Mutations in a minibinder against a bacterial toxin

A phenylalanine on one of the target's helices was the most distinctive residue of this site. It lay at one end of a hydrophobic strip bordered by acidic side chains, with a short strand at the other end. The target was a bacterial toxin, possibly a single domain of it, and the binder was a 65-residue miniprotein with two helices. All structures and binding effects described here were computed, and none was measured.

Target sequence: MADYKFTEKAERDLEDIIDYTFQQWGATQTHTYLDGLEARGQLLADNPDLGTKRENLSEELLSFPYESHILYYMRQPHGITIVRVLHQSMDPVKHL

Starting binder sequence: MSISLVQILIRFRDMLEENYAIIPDDSPEGKEVEKILDKIDKKLDKLFKLFGGSSTKKKKKKKKR

Here is the predicted structure of the unmutated complex.
């Protein structure tokens, strides 16, 4: 069974996302976002090659869209590690 | 599935409790929030049990109100 993890930076990205989502759209939308995120994390853990290679950023980095965000992750022996969750409009080159 | 989701789920639960404390329980919005709170509690139970290394599934006890 493959698994997925979030780094501390990705956790902080998610904290900001759920704060904004709750403020803008309320409880049901925030719940739906988190449920879908769990499903997407598992999908990528089971199928890491679904992502787009981001060789211009890092040789090992992969990305996959989710809602208005992009999940940036790396393959692990038993799944994946999600390192950032950034809005699709953000420049990923550095900490944006 | 990931222990890192614990903090996110706790944060979301806190936001619900703070923002819906005075909403009537019998309103459509109150009923929806109560369902979400129950689901969060169930997910937190699963995450803690999974990282406890148990091979046996344990049923969550019903929440009393």
């Amino acid at each position: 069974m493959a698994d997925y993890k979030f780094t501390e930076k990705a956790e902080r990205d998610l904290e900001d996302i759920i704060d904004y989502t709750f403020q803008q759209w309320g409880a049901t939308q925030t719940h739906t976002y988190l449920d879908g995120l769990e499903a997407r994390g598992q999908l990528l853990a089971d199928n890491p090659d679904l992502g787009t290679k981001r060789e211009n950023l890092s040789e090992e980095l992969l990305s996959f869209p989710y809602e208005s965000h992009i999940l940036y992750y790396m393959r692990q022996p038993h799944g994946i590690t999600i390192v950032r969750v950034l809005h699709q409009s953000m420049d990923p080159v550095k900490h944006l | 599935m990931s222990i890192s989701l614990v903090q996110i789920l706790i944060r979301f639960r806190d936001m619900l409790e703070e923002n819906y404390a005075i909403i009537p329980d019998d309103s459509p919005e109150g009923k929806e929030v109560e369902k979400i709170l129950d689901k969060i509690d169930k997910k937190l139970d699963k995450l803690f049990k999974l990282f406890g290394g148990s091979s046996t599934k344990k049923k969550k006890k019903k929440k009393k109100r």

In the starting model, the binder's first helix ran along the strip. Its Leu5 lay against target Tyr4, Phe6 and Glu38, its Ile8 against Leu14, Glu15, Ile18 and Leu34, and its Phe12 among Phe22, Ala27, Thr30, His31 and Leu34. Binder Met15, Leu16, Asn19 and Tyr20 gathered around target Phe22, while the second helix contributed Ile36 and Lys43. Each candidate was made from, and compared with, the best design so far, called the template. Mutations always refer to the binder.

As a result of V33F and K43R, predicted affinity decreased. On the second helix, Phe33 rested against target Ala27, which valine had only grazed. Arg43 kept the lysine's salt bridges to target Asp35 and Glu38 but lost its packing against Glu38. Either mutation could have been responsible, and the starting design remained the template.

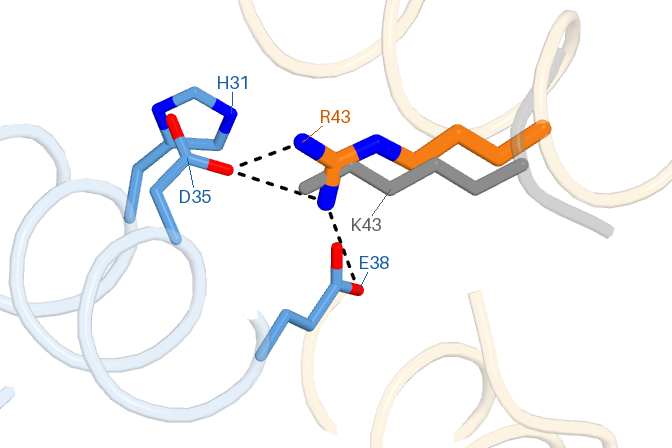
K43R beside target His31, Asp35 and Glu38, with the old side chain in gray, the new one in orange and target residues in blue. These views use one predicted model apiece and draw its polar contacts as dashes; the text goes by what most predictions agree on, which may be fewer bonds.

With R11K and M15R, both on the first helix, binding was likely to be far poorer. Arg11 had lain along target Glu15 and Ile18 and formed salt bridges with Glu15 and Asp19, whereas the shorter lysine held only Glu15. Arg15 took over the bridge to Asp19 but gave up methionine's contacts with Ile18 and Phe22. Binder Ile8 also lost touch with Glu15 and Leu34. Charge pairing apparently could not make up for uncovering the hydrophobic strip.

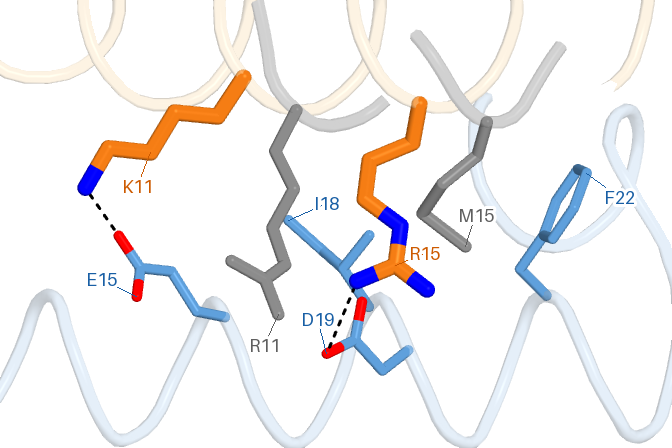
R11K and M15R with target Glu15, Ile18, Asp19 and Phe22.

Next came L9F, R11E, L16Y and E32N, which greatly lowered predicted affinity relative to the template. The complex could not be modelled reliably, so only the old contacts offered clues. Glu11 would have faced the acidic target residues Glu15 and Asp19, making repulsion a plausible cause. Tyr16 also added bulk where leucine had met Phe22 and Ala27. Binder Leu9 and Glu32 had contributed little direct contact.

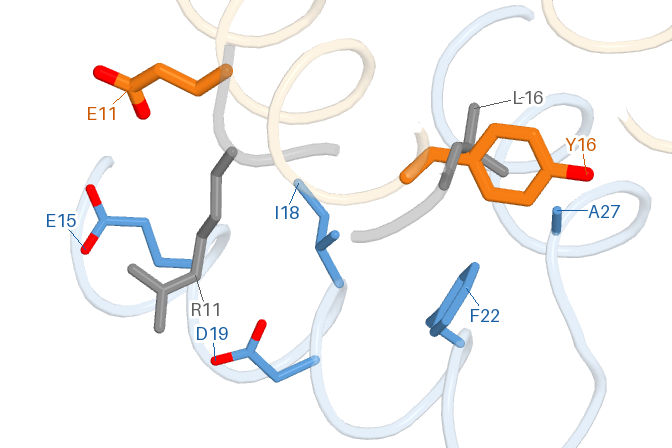
R11E and L16Y with target Glu15, Ile18, Asp19, Phe22 and Ala27.

The candidate carrying I8K, M15K, L16Y and Y20W was predicted to bind much less tightly than the template. Its placement on the target was uncertain. Lysines replaced the first-helix residues that had covered target Leu14, Ile18, Leu34 and Phe22, and burying a charge against such side chains is usually costly. The larger rings at positions 16 and 20 may also have crowded Phe22 and Ala27.

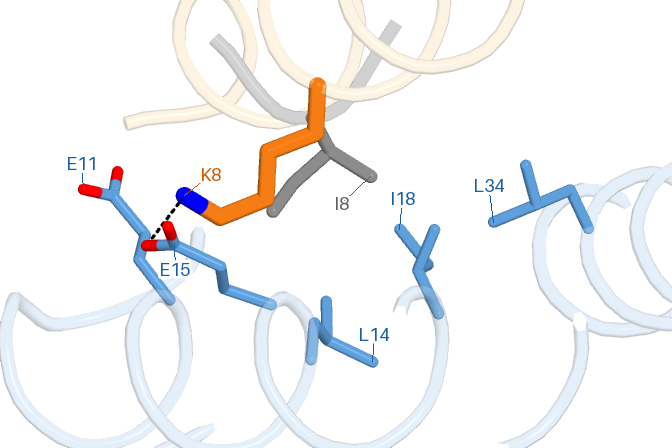
I8K with target Glu11, Leu14, Glu15, Ile18 and Leu34.

For L16F, Y20R, K39R and K43E, computed binding deteriorated sharply. No dependable binding geometry emerged. Glu43 reversed the charge of a residue that had paired with target Asp35 and Glu38, which probably hurt. However, the candidate also changed binder Leu16 and Tyr20, both neighbors of target Phe22, and Lys39 at the edge of His31, so the cause could not be assigned.

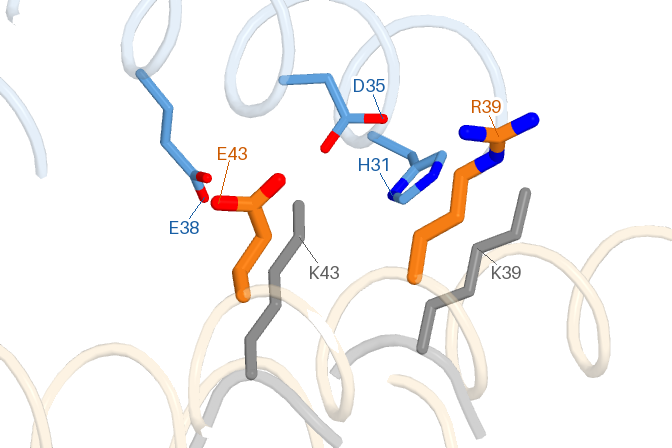
K43E and K39R, laid onto the earlier design's pose, with target His31, Asp35 and Glu38.

As a result of L5M, L9F, R11Y and L16R, expected affinity fell steeply. The model could not settle on a position for the binder. Along the first helix, Met5 replaced the leucine against target Tyr4 and Phe6, Phe9 enlarged a residue with no regular target contact, and Tyr11 removed the charge facing Glu15 and Asp19. Arg16 put a charge beside the nonpolar Phe22 and Ala27. Their separate effects were unknown.

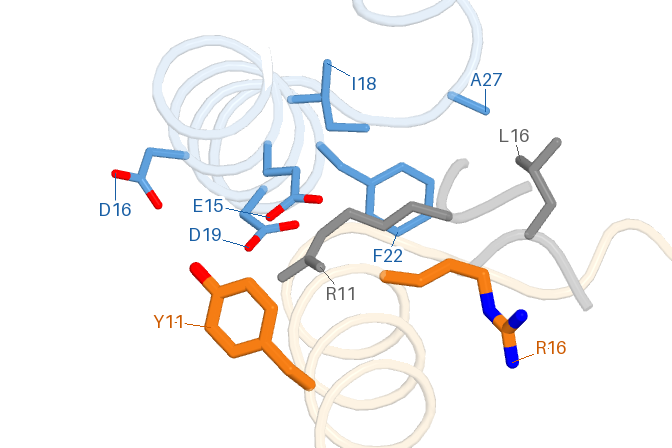
R11Y and L16R, laid onto the earlier design's pose, with target Glu15, Asp16, Ile18, Asp19, Phe22 and Ala27.

When K39S and K43R were made, binding was likely to be poorer. Ser39, like the lysine before it, only brushed target His31. Arg43 again preserved the salt bridges to Asp35 and Glu38 while losing the packing against Glu38. The repeat suggested that lysine fitted this acidic patch better, although K43R was never tested alone.

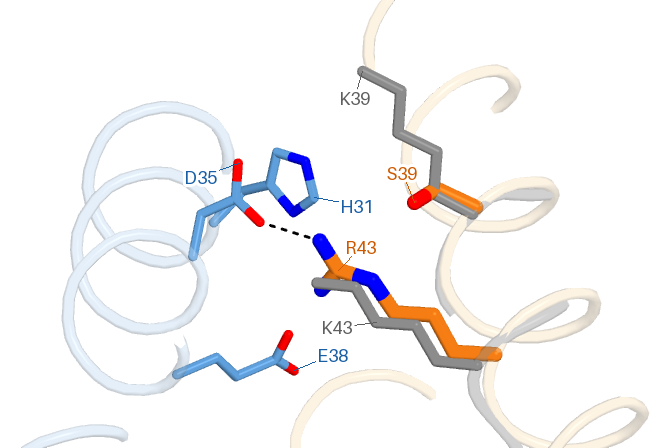
K43R and K39S with target His31, Asp35 and Glu38.

Another candidate combined L5I, L9P, F12Y and I36V, and its predicted affinity was greatly lowered. No trustworthy complex was obtained. Proline lacks the backbone hydrogen that a helix needs, so Pro9 may have distorted the first helix. Tyr12 added a hydroxyl where phenylalanine had nestled among target Phe22, Ala27, Thr30, His31 and Leu34. The other mutations reshaped the side chain facing target Tyr4 and Phe6 and shortened the one facing Ala27 and His31.

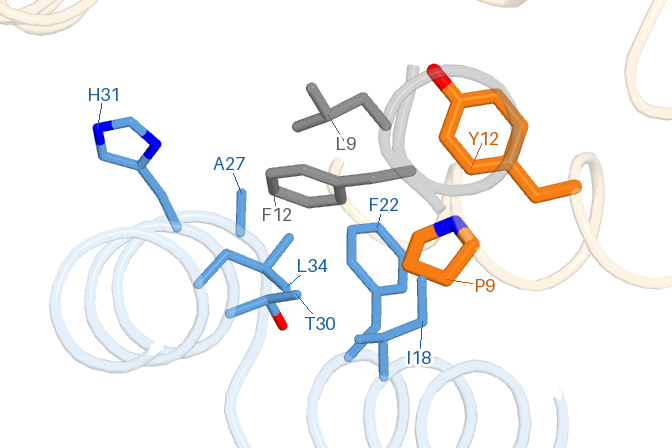
F12Y and L9P, laid onto the earlier design's pose, with target Ile18, Phe22, Ala27, Thr30, His31 and Leu34.

The S4D, Q7E, M15F and K43R candidate was expected to bind far less tightly than the template. Its contacts could not be read with confidence. Binder Ser4 had hydrogen bonded to the backbone of target Phe6, and Gln7 had skimmed target Glu11, so a glutamate at position 7 may have been repelled. Phe15 brought a rigid ring where flexible methionine had met Ile18 and Phe22, and Arg43 once more replaced the lysine facing Asp35 and Glu38.

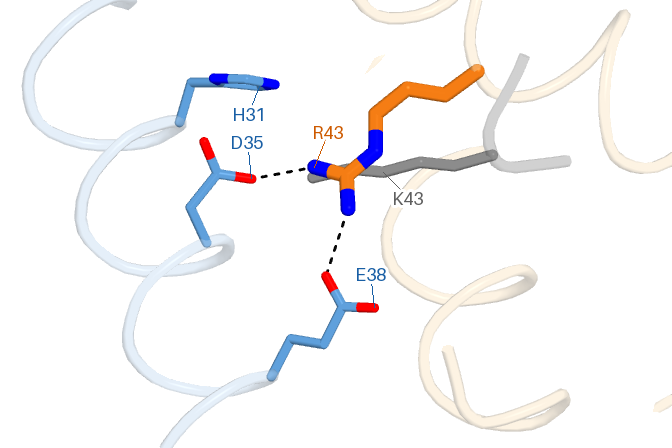
K43R with target His31, Asp35 and Glu38.

With L5I and R11S, modelled binding deteriorated greatly. Ile5 kept the leucine's contacts with target Tyr4, Phe6 and Glu38. Ser11 was too short to replace the arginine: it scarcely reached Glu15, and both the salt bridges and the contact with Ile18 disappeared. Binder Phe12 also came away from Phe22. These losses made position 11 the likelier cause.

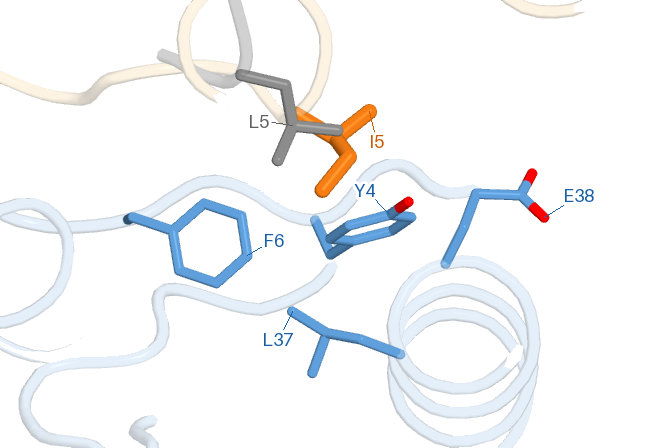
L5I with target Tyr4, Phe6, Leu37 and Glu38.

As a result of M1K, S4E, L5F and R11Y, predicted affinity increased greatly. Phe5 retained target Tyr4, Phe6 and Glu38 and extended to Leu34. Tyr11 exchanged the arginine's salt bridges for a ring lying against Glu15, Ile18 and Asp19, with a hydrogen bond to Asp19. Tyrosine plausibly suited this border between nonpolar and acidic surface, and its earlier appearance in a poorly scoring candidate had involved different companions.

Near the target's strand, binder Glu4 traded the serine's contacts with Phe6 for a salt bridge to Lys5, while Lys1, like the methionine, made only glancing contact. Binder Ser2 gained contact with Lys5 and Ile3 formed a backbone hydrogen bond with Phe6, although Ile8 lost Glu15, Ile18 and Leu34. No mutation could be credited alone, and all four were carried into the new template.

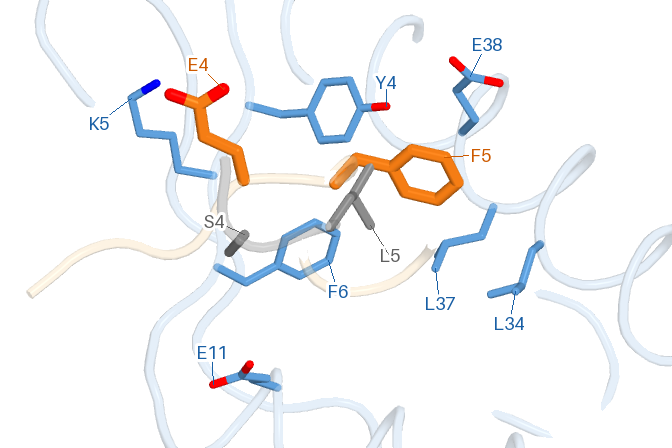
L5F and S4E with target Tyr4, Lys5, Phe6, Glu11, Leu34, Leu37 and Glu38.

Once I36M and K39R were made in this template, binding was likely to be poorer. On the second helix, Met36 touched the same target residues as isoleucine, namely Ala27, Thr28 and His31. Lys39 had come to rest against His31 in the template, and arginine did not maintain that contact. Its loss may have mattered, but mixed gains and losses elsewhere left the explanation uncertain.

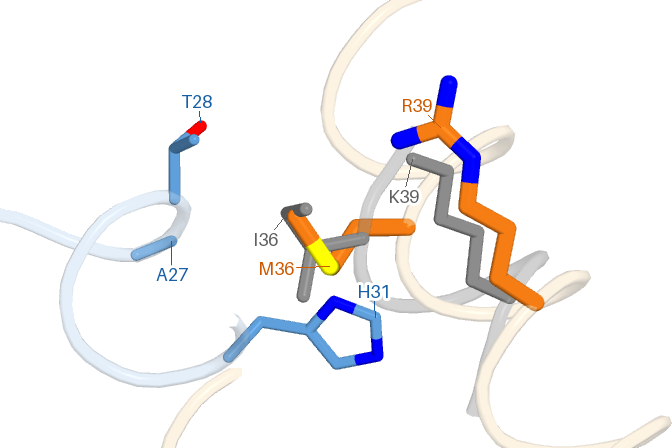
I36M and K39R with target Ala27, Thr28 and His31.

The pairing of M15L and Y20L raised predicted affinity relative to the template. Leu15 lay against target Phe22 as methionine had, and position 20 stayed clear of the target both before and after. These local contacts did not explain the gain, though leucine's preference for helices may have helped. Farther away, binder Lys1 formed backbone hydrogen bonds with target Ala2 and Tyr4 and a salt bridge with Asp3, while Ser2 and Ile3 released Lys5 and Phe6. This candidate became the template.

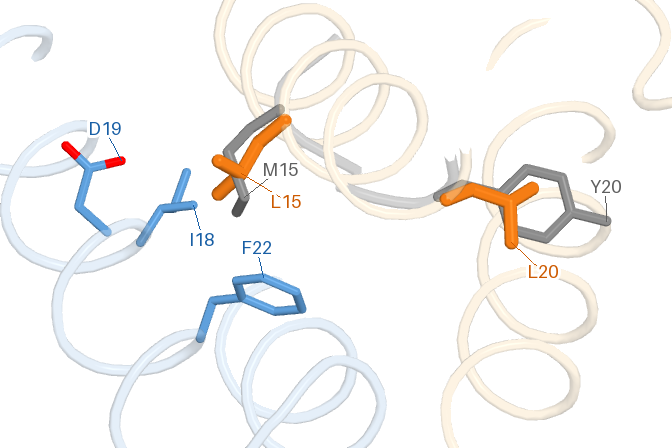
M15L and Y20L with target Ile18, Asp19 and Phe22.

The K35R and K46S candidate was predicted to bind about as tightly as the template. Neither second-helix position made lasting contact with the target before or after mutation, which was consistent with their tolerance. The template was kept unchanged.

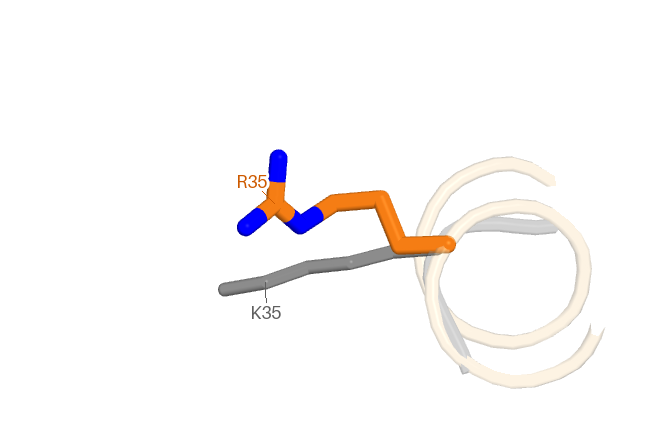
K35R, with no target residue close enough to be drawn.

For Y11R and I36S, computed binding deteriorated markedly. Arg11 recovered the salt bridges to target Glu15 and Asp19 but lacked the tyrosine's packing against Ile18 and Asp19. Ser36 only skimmed Ala27, Thr28 and His31, which isoleucine had covered. New contacts from binder Leu15, Val33 and Ile40 did not compensate. Nonpolar coverage again seemed to be worth more than added charge pairs, though the two mutations were not separated.

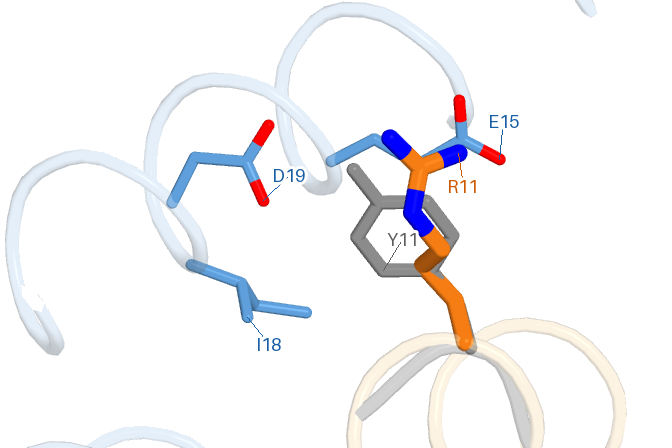
Y11R with target Glu15, Ile18 and Asp19.

As a result of Y11M and F12N, expected affinity decreased greatly. The binder's position could not be established. Methionine could not supply the tyrosine's hydrogen bond to target Asp19, and the small, polar asparagine was a poor substitute for a ring that had spanned Ile18, Ala27, Thr30, His31 and Leu34. Removing these adjacent aromatic residues probably stripped out the center of the interface.

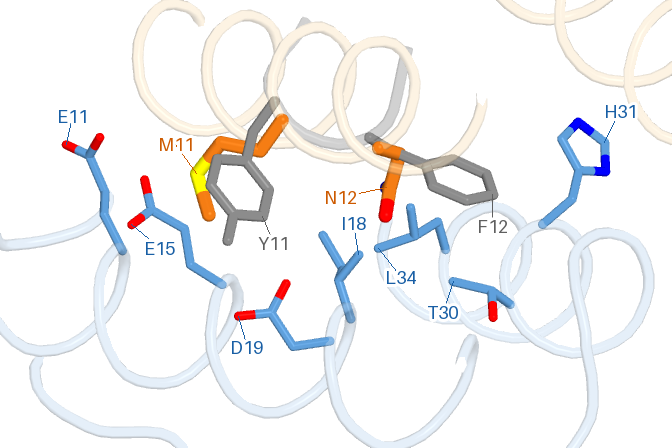
F12N and Y11M, laid onto the earlier design's pose, with target Glu11, Glu15, Ile18, Asp19, Thr30, His31 and Leu34.

With F5L, F12L, I36L and L50D, binding was likely to be far poorer. Leu5 kept target Glu38 but lost Leu34, Leu12 no longer reached Ile18 or Ala27, and Leu36 lost Thr28. Asp50 gave up a faint contact with target Met1. Binder Lys1 also released Ala2 and Asp3, while Ile8 shifted from Phe6 toward Glu11 and Leu34 and Ile40 met His31. The leucines were hydrophobic but covered less of the target, suggesting that size and shape mattered too.

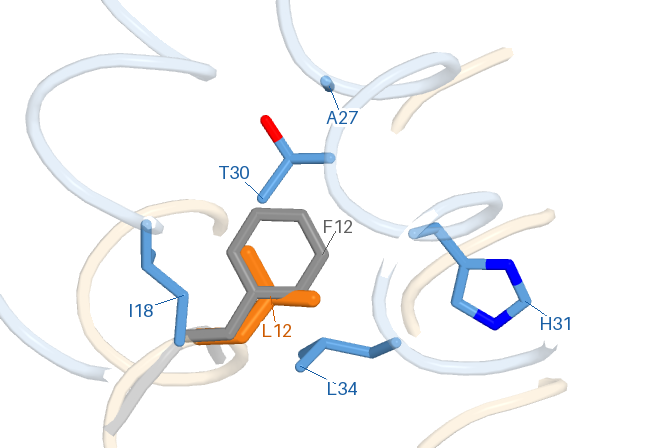
F12L with target Ile18, Ala27, Thr30, His31 and Leu34.

The best design overall carried M1K, S4E, L5F, R11Y, M15L and Y20L. It was predicted to bind far better than the starting design, and its interface was modelled with confidence.

Final binder sequence: KSIEFVQILIYFRDLLEENLAIIPDDSPEGKEVEKILDKIDKKLDKLFKLFGGSSTKKKKKKKKR

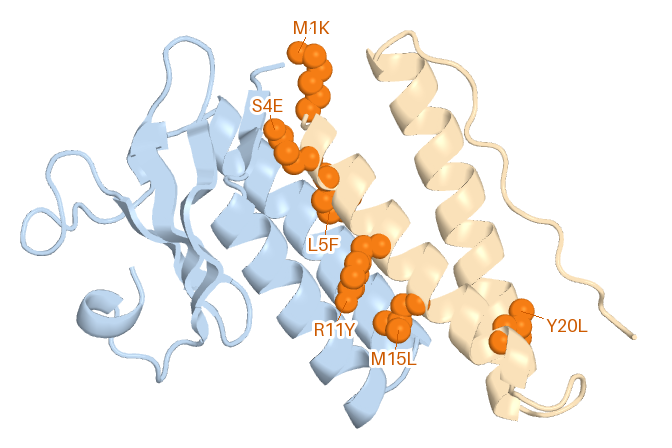
The whole final complex, with the target in pale blue, the binder in pale orange and side chains that differ from the start as orange spheres.

The predictions favored a first helix that covered the target's hydrophobic strip with large side chains: binder Phe5 against Leu34 and Glu38, Ile8 against Phe6 and Leu14, and Phe12 between Ile18, Ala27, Thr30, His31 and Leu34. At position 11 they favored tyrosine, which could both cover Ile18 and hydrogen bond to Asp19. Target Phe22 was best served by leucines at positions 15 and 16, with Asn19 alongside. At the ends and edges of the site, binder Lys1 and Ser2 hydrogen bonded to the target's strand, Glu32 to Thr28, Ile36 covered Ala27, Thr28 and His31, Lys39 rested on His31, and Lys43 paired with Glu38. Positions 35 and 46 appeared tolerant.

Because mutations came in groups, these preferences remained inferences. The predictions argued against charges at positions 8, 15 and 16, acids facing target Glu15, Asp19, Asp35 or Glu38, smaller side chains at positions 11, 12 and 36, arginine in place of Lys39 or Lys43, and proline within the first helix. Throughout, they favored keeping the nonpolar surface covered over trading that coverage for a salt bridge.